# An antibody Fv against a bacterial SnoaL-like protein

An arginine projects from a helix near the N terminus of the target, a bacterial SnoaL-like domain-containing protein. Its side chain offers a partner a positive charge, hydrogen-bond donors and a long stem to rest against.

Target sequence: MDIKAYWQAVLRQDTPAIREYFWEDAYICWHNTDERFTVEEFIRANCEYPGQWDGEVKRLVQDGDQIAVAVRVWTEDGASSFHAVSFLTVRQGKICAIDEYWGEDGEPPQWRKEKQIGTPIGAGYGDEK

Starting Fv: VH: QVQLQESGPGLVKPSETLSLTCTVSGFSVSKYDLHWVRQAPGKGLEWLGVIDFLGNTDYNTPFTSRLTISVDTSKNQFSLKLSSVTAADTAVYYCARSRLTYLDHWGQGTLVTVSS VL: EIVLTQSPDFQSVTPKEKVTITCRASQSVSSAFHWYQQKPDQSPKLLIKHANRLHSGIPSRFSGSGSGTDFTLTINSLEAEDAATYYCQQGFNNPWTFGQGTKLEIK

Computed backbone of the complex, before any changes:
Amino acid sequence: MDIKAYWQAVLRQDTPAIREYFWEDAYICWHNTDERFTVEEFIRANCEYPGQWDGEVKRLVQDGDQIAVAVRVWTEDGASSFHAVSFLTVRQGKICAIDEYWGEDGEPPQWRKEKQIGTPIGAGYGDEK
Amino acid sequence: QVQLQESGPGLVKPSETLSLTCTVSGFSVSKYDLHWVRQAPGKGLEWLGVIDFLGNTDYNTPFTSRLTISVDTSKNQFSLKLSSVTAADTAVYYCARSRLTYLDHWGQGTLVTVSS
Amino acid sequence: EIVLTQSPDFQSVTPKEKVTITCRASQSVSSAFHWYQQKPDQSPKLLIKHANRLHSGIPSRFSGSGSGTDFTLTINSLEAEDAATYYCQQGFNNPWTFGQGTKLEIK
Repeated sequence: MDIKAYWQAVLRQDTPAIREYFWEDAYICWHNTDERFTVEEFIRANCEYPGQWDGEVKRLVQDGDQIAVAVRVWTEDGASSFHAVSFLTVRQGKICAIDEYWGEDGEPPQWRKEKQIGTPIGAGYGDEK
Repeated sequence: QVQLQESGPGLVKPSETLSLTCTVSGFSVSKYDLHWVRQAPGKGLEWLGVIDFLGNTDYNTPFTSRLTISVDTSKNQFSLKLSSVTAADTAVYYCARSRLTYLDHWGQGTLVTVSS
Repeated sequence: EIVLTQSPDFQSVTPKEKVTITCRASQSVSSAFHWYQQKPDQSPKLLIKHANRLHSGIPSRFSGSGSGTDFTLTINSLEAEDAATYYCQQGFNNPWTFGQGTKLEIK
């Protein structure tokens, strides 16, 4: 299964392409909002969401039928930006389950800024900004 | 700032191995898919292959027996080796980085001439 | 392998005119389709991504359209600096492929 092609389809909100990645009885859970979707419900949640999205895969780990992927996604106008981590269970080349965790990108809380805890990821720590 | 820079010999003799290194800054070679593309003088762009951030490679069909792409994470570099070169391998060689399905940053390119 | 065929191969154009370049894929590439600009003695530069989305920093006179197999790059009011060779590219399947290029020159 090609994870980058899957995320291309998700970000382009390409309903027929997304559907082809899933077993018909697969399920998708968004744990940050306590939601479980059928495939068709997931397609609606994704493809009816407003904006023109782009993204990049930040990390990928594969172990047999289990895939863990971290992505960053954003709208072209810069109004929205998220990080997500997905755990996919794959059988015979198609997705049968997703457990997914979304976090909206934002500022550190003021109390950590005031105490000077942490530094920006791109400030010479790690190789990306 | 994301930057890629090719380096290596500009002249290679026929039948020998062409060897190039791409040095990158502003990102880690371990976190992106990394590509080589070439352009013969006066000709179009030809995709040579990719090494993904898991270390898997995929090469364009004419090159599967001659091409090796590898990564050196300690130096933040990736490289190309093309064996058994001929004059047909004379080209400008570009290294590039991809996001999903497109190449968002390219090196400046380096001309490699295959000549006796 | 997915073959991309551009048309025309070459076009001599007058500033301020509208220019249209087409690219046809031998099979559907959905929207995993992109346009690059290459000026003389420079590396290619990403121009349009995902068929129709302008890359950051690219002037709004450039636009892209199409999906599946038939794609178009449009320069709405040509400027002298747009003299370059334009390439289409698909990333739908490996090997990634480019069109043969379209060279634009200023009259």

All structures and binding effects described here are computed, and none is measured. HC and LC mark the binder's heavy and light chains, while unprefixed residues, such as that arginine, R12, belong to the target. Numbering is sequential along each chain and follows no antibody scheme. Each variant is built on the baseline, the best design so far, and compared with it.

## Loops of both chains

The LC R53K variant is predicted to bind less strongly than the starting design. Lysine keeps the positive charge at this CDR-L2 position, but neither design settles into a reliable pose, so contacts cannot explain the difference.

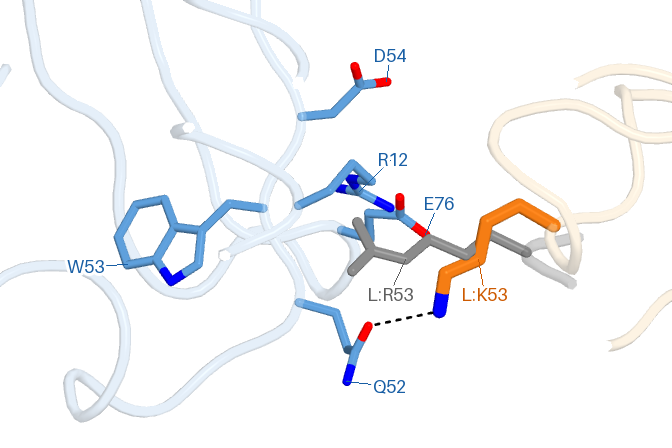
LC R53K, with the old side chain in gray, the new one in orange and target R12, Q52, W53, D54 and E76 in blue. Only one of the repeated predictions is pictured each time, with dashes for its possible hydrogen bonds; the text goes by what most predictions agree on, which may be fewer bonds.

All told, the HC T101L/LC R53N variant is expected to bind more weakly. It makes CDR-H3 more hydrophobic and removes a charge from CDR-L2. The pose stays uncertain, and neither substitution can be blamed alone.

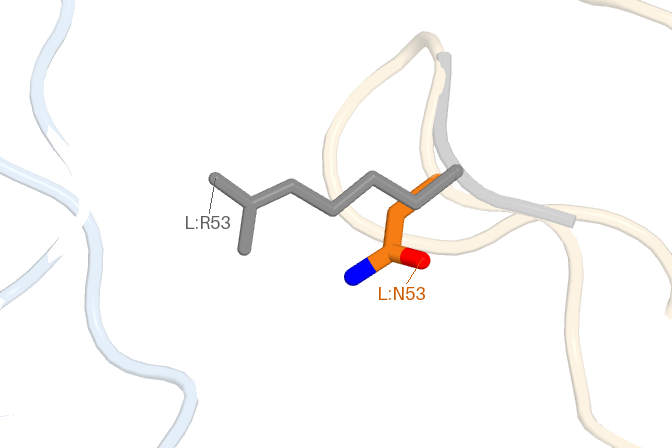
LC R53N, with the old binder laid onto the new pose and no target residue close enough to draw.

Carrying HC D33W/LC A32Q, the Fv is modelled as a weaker binder than the baseline. Both substitutions add bulk, in CDR-H1 and CDR-L1 respectively, and the first removes a negative charge. Again there is no trustworthy pose to interpret, and the starting design stays the baseline.

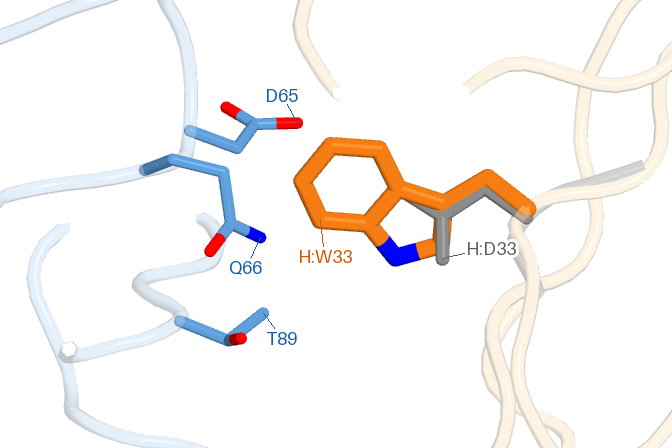
HC D33W near target D65, Q66 and T89, with the old binder laid onto the new pose.

## CDR-H2 and CDR-L2

The HC F53L/LC N52D variant is predicted to bind far more strongly, and it has a well-defined pose. In CDR-H2, HC L53 lies against V57 and L60, hydrophobic strand residues that suit a leucine. In CDR-L2, LC D52 forms a salt bridge with R12. Either contact could help anchor the Fv, but their contributions cannot be separated. Both substitutions enter the baseline.

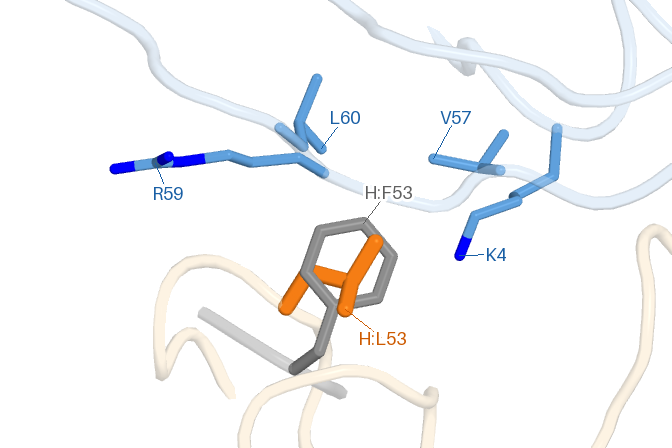
HC F53L with target K4, V57, R59 and L60.

On this new background, the LC R53K variant is computed to bind more weakly. Both side chains rest against R12 and Q52, close to the like charge of R12. Arginine also reaches the W53 backbone with a hydrogen bond and E76 with a salt bridge. Lysine trades these for a hydrogen bond to Q52, and the backbone of LC H50 loses its bond to R12. Arginine's broad, branched tip probably serves this polar cluster better, and it stays.

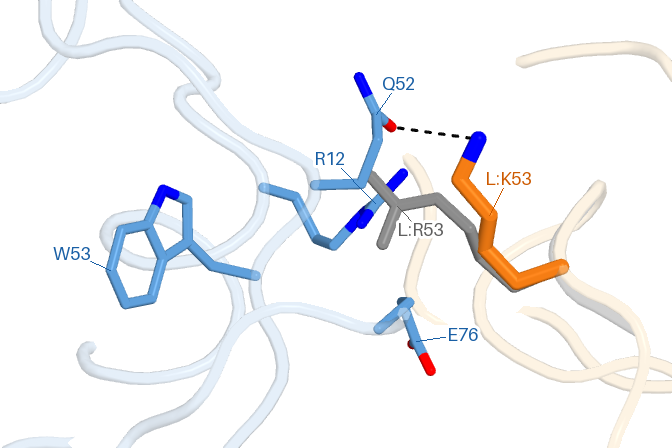
LC R53K with target R12, Q52, W53 and E76.

With HC L53I/LC A32F, the Fv is expected to be a far weaker binder than the baseline. Beforehand, HC L53 touches V57 and L60, and the small LC A32 sits against Q8 on the helix. Afterwards, no dependable pose remains. Phenylalanine may crowd the helix, or isoleucine's branching may fit the strand poorly, but this pair cannot tell us which. Neither is kept.

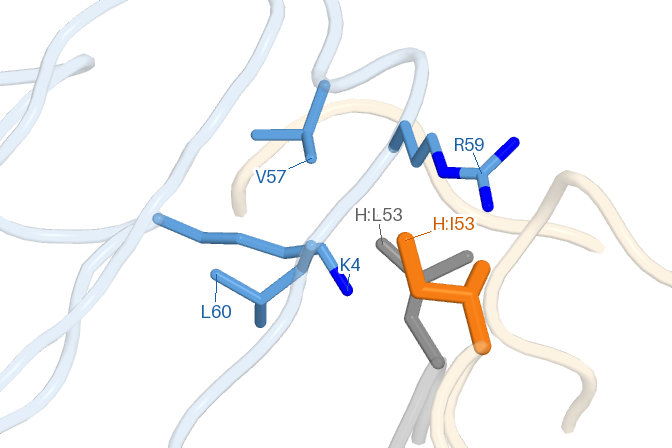
HC L53I with target K4, V57, R59 and L60.

The HC L54N variant is predicted to bind more strongly. Leucine at this CDR-H2 position leans on L60 and V61, whereas asparagine hydrogen-bonds to the L60 backbone. An exposed strand can leave backbone groups available even where its side chains are hydrophobic, and satisfying one plausibly outweighs the lost packing. HC N54 joins the baseline.

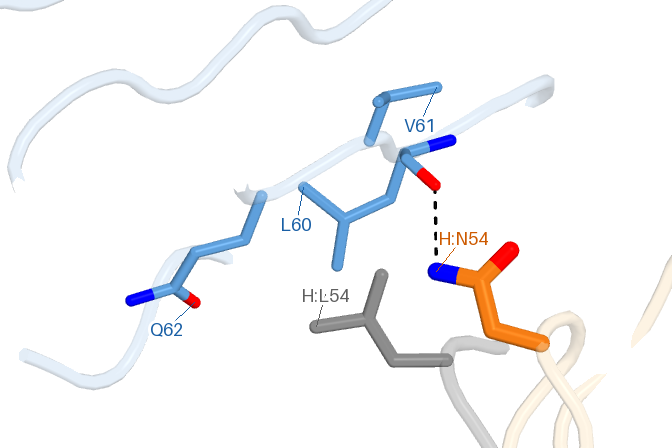
HC L54N with target L60, V61 and Q62.

## The light chain between helix and strands

Overall, the LC K49I variant is computed to bind far more weakly. Although it is a framework residue, LC K49 forms salt bridges with D54 and E76, which isoleucine only grazes. HC Y32 loses its packing against E56, HC Y102 its packing against D54, and LC S31 its hydrogen bond to Q8. New contacts from HC L100 to W7 and Q8 do not compensate. The acidic pair appears to need a positive partner here, so lysine stays.

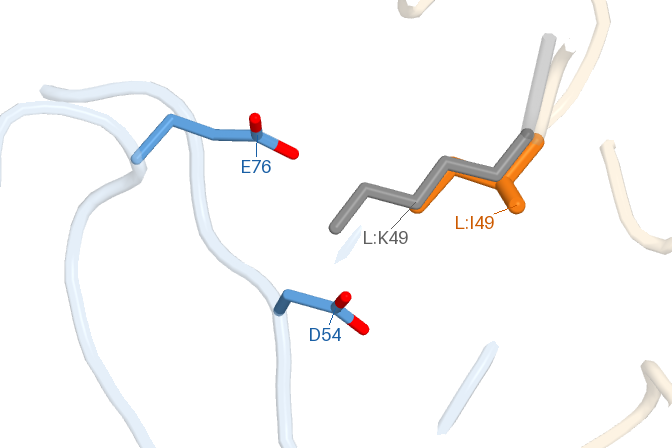
LC K49I with target D54 and E76.

Carrying LC S30T, the Fv is modelled as a far stronger binder than the baseline. In CDR-L1, serine's hydrogen bond to D14 gives way to threonine's packing against A17, while the backbone of LC S31 picks up a bond to D14. The added methyl group may therefore supply a nonpolar contact without leaving the aspartate unpaired.

Other contacts shift along the helix. HC L100 moves from K4 to Q8, HC T101 meets A5 but gives up a hydrogen bond to Q8, and LC S31 no longer rests on R12. Some of the gain may come from this reseating. LC T30 is carried forward.

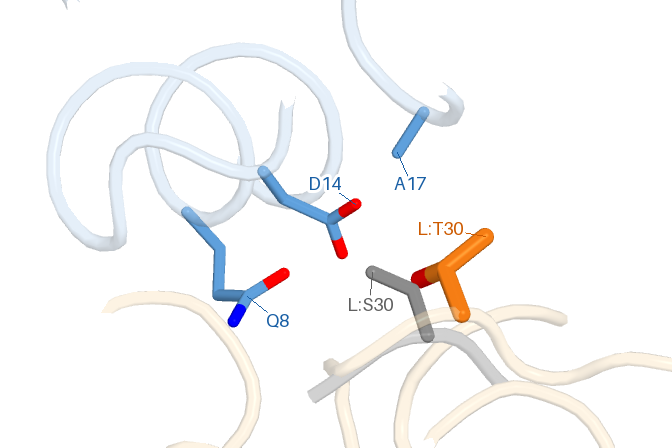
LC S30T with target Q8, D14 and A17.

The LC H50R variant is predicted to bind far less strongly. Histidine in CDR-L2 lies against Q8 and R12 and hydrogen-bonds to Q8 and D54, linking helix and strand. Arginine keeps the packing and the backbone bond to R12, but replaces the other hydrogen bonds with salt bridges to D54 and E76 and a bond to the W53 backbone. Meanwhile, LC S31 loses a hydrogen bond to Q8, and HC T101 and HC Y102 lose packing against A5 and D54, respectively. The longer side chain probably disturbs the surrounding fit by more than its charge repays. Histidine stays.

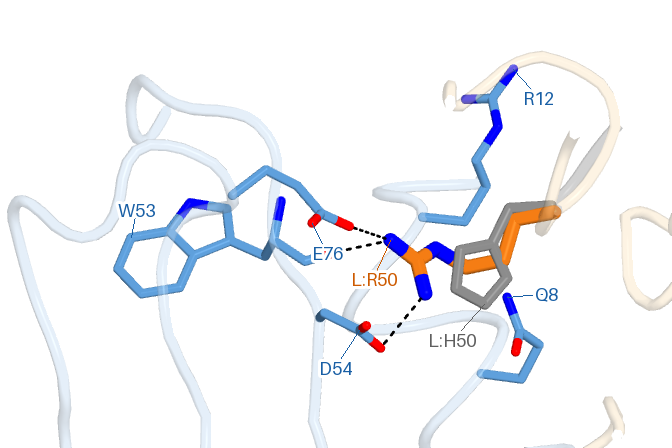
LC H50R with target Q8, R12, W53, D54 and E76.

## CDR-H3 and neighboring light-chain loops

All told, the HC R99Y variant is expected to bind more weakly and is set aside. Tyrosine preserves arginine's packing against E56 and W74 but loses the salt bridge to E56, while HC L53 gains a contact with R59. The lost charge need not be the cause, since a rigid ring may simply fit less comfortably than a flexible chain.

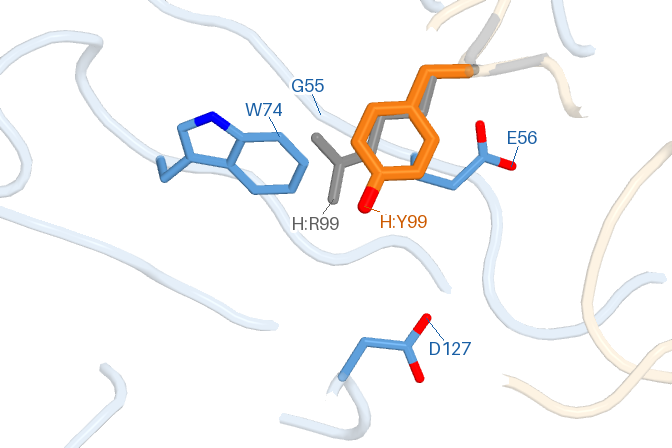
HC R99Y with target G55, E56, W74 and D127.

With LC F33L, the Fv is computed to bind much as the baseline does. Neither side chain at this CDR-L1 position makes lasting contact with the target, which fits the neutral result. HC Y32 loses its hydrogen bond to the D127 backbone at no evident cost. The baseline is unchanged.

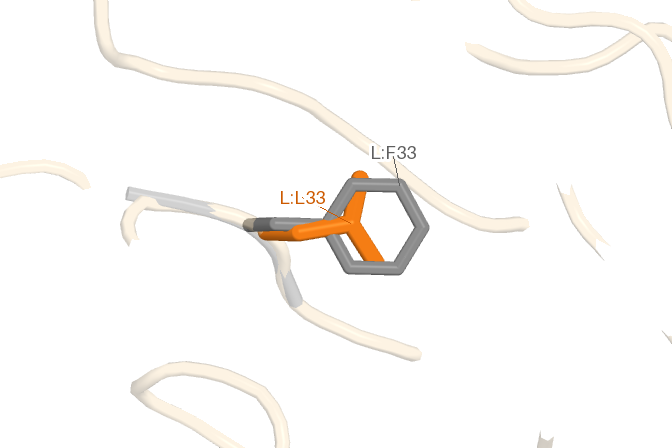
LC F33L, with no target residue close enough to draw.

The HC R99L variant is predicted to bind about as strongly as the baseline. Leucine still touches W74 but gives up both packing and salt bridge at E56, and the bond from HC Y32 to D127 again disappears. The salt bridge thus seems dispensable, which points to shape as tyrosine's problem. With no clear gain, arginine stays.

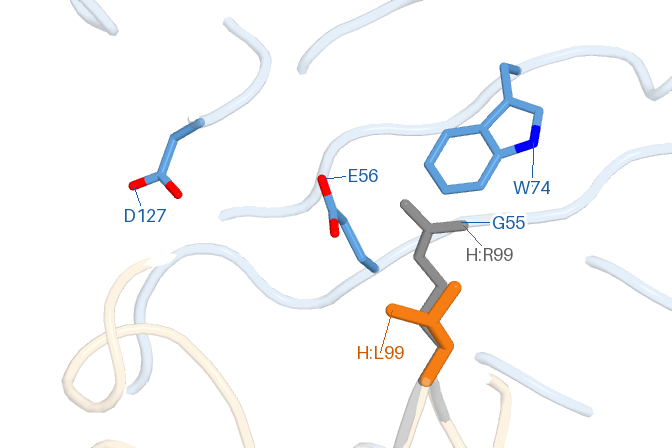
HC R99L with target G55, E56, W74 and D127.

On balance, the HC L100F/LC P95L variant is modelled to bind more weakly and is not kept. Phenylalanine retains leucine's contacts with W7, Q8 and G55 and extends to K4, L11, E56 and V57, while HC Y32 loses its bond to D127. Neither residue at LC 95 steadily touches the target, but proline may hold CDR-L3 in shape. Crowding by the ring or a loosened loop could explain the result, and the pair leaves both possibilities open.

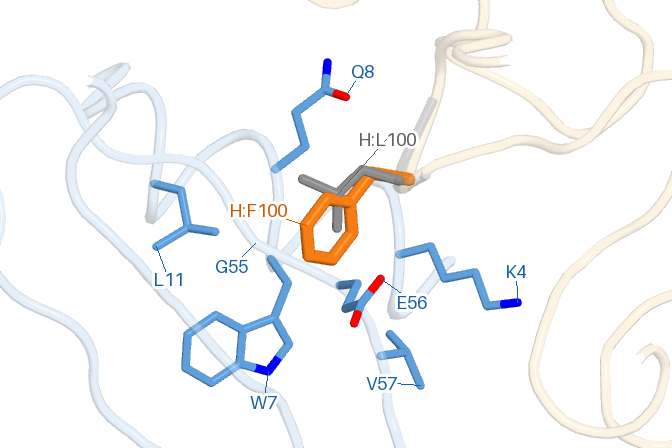
HC L100F with target K4, W7, Q8, L11, G55, E56 and V57.

## The whole interface

The best design carries HC F53L/L54N and LC S30T/N52D. It has a confidently modelled interface and is predicted to bind far more strongly than the start.

Final Fv: VH: QVQLQESGPGLVKPSETLSLTCTVSGFSVSKYDLHWVRQAPGKGLEWLGVIDLNGNTDYNTPFTSRLTISVDTSKNQFSLKLSSVTAADTAVYYCARSRLTYLDHWGQGTLVTVSS VL: EIVLTQSPDFQSVTPKEKVTITCRASQSVTSAFHWYQQKPDQSPKLLIKHADRLHSGIPSRFSGSGSGTDFTLTINSLEAEDAATYYCQQGFNNPWTFGQGTKLEIK

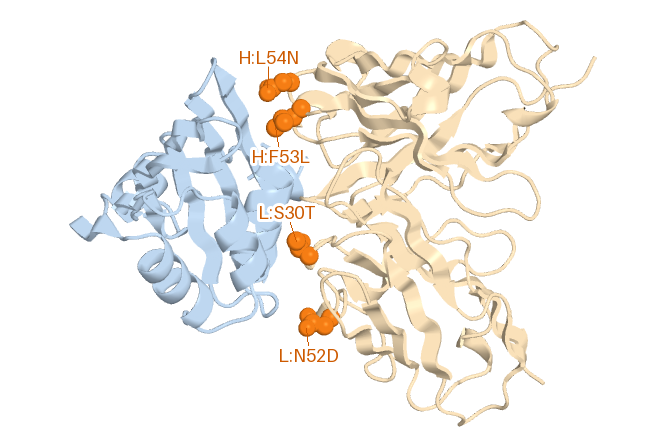
The final complex, with the target in pale blue, the binder in pale orange and side chains that differ from the start as orange spheres.

The predictions favor a light chain that matches the target's charges, with lysine at LC 49 for D54 and E76 and aspartate at LC 52 for R12. Support for that aspartate is shared with leucine at HC 53, whose strand contacts are not evident in the final model. The predictions also favor precise polar fits: histidine at LC 50 between Q8 and D54, arginine at LC 53 for the W53 backbone, and asparagine at HC 54 for the L60 backbone.

Modest side chains supply packing, with LC T30 on A17, HC L100 on W7, Q8 and G55, and HC T101 on A5 and Q8. Against W74, HC 99 accepts arginine or leucine but fares worse with tyrosine. Above all, the models advise against a hydrophobic replacement for LC K49 and against arginine at LC 50, whose extra salt bridges come at the expense of neighboring contacts.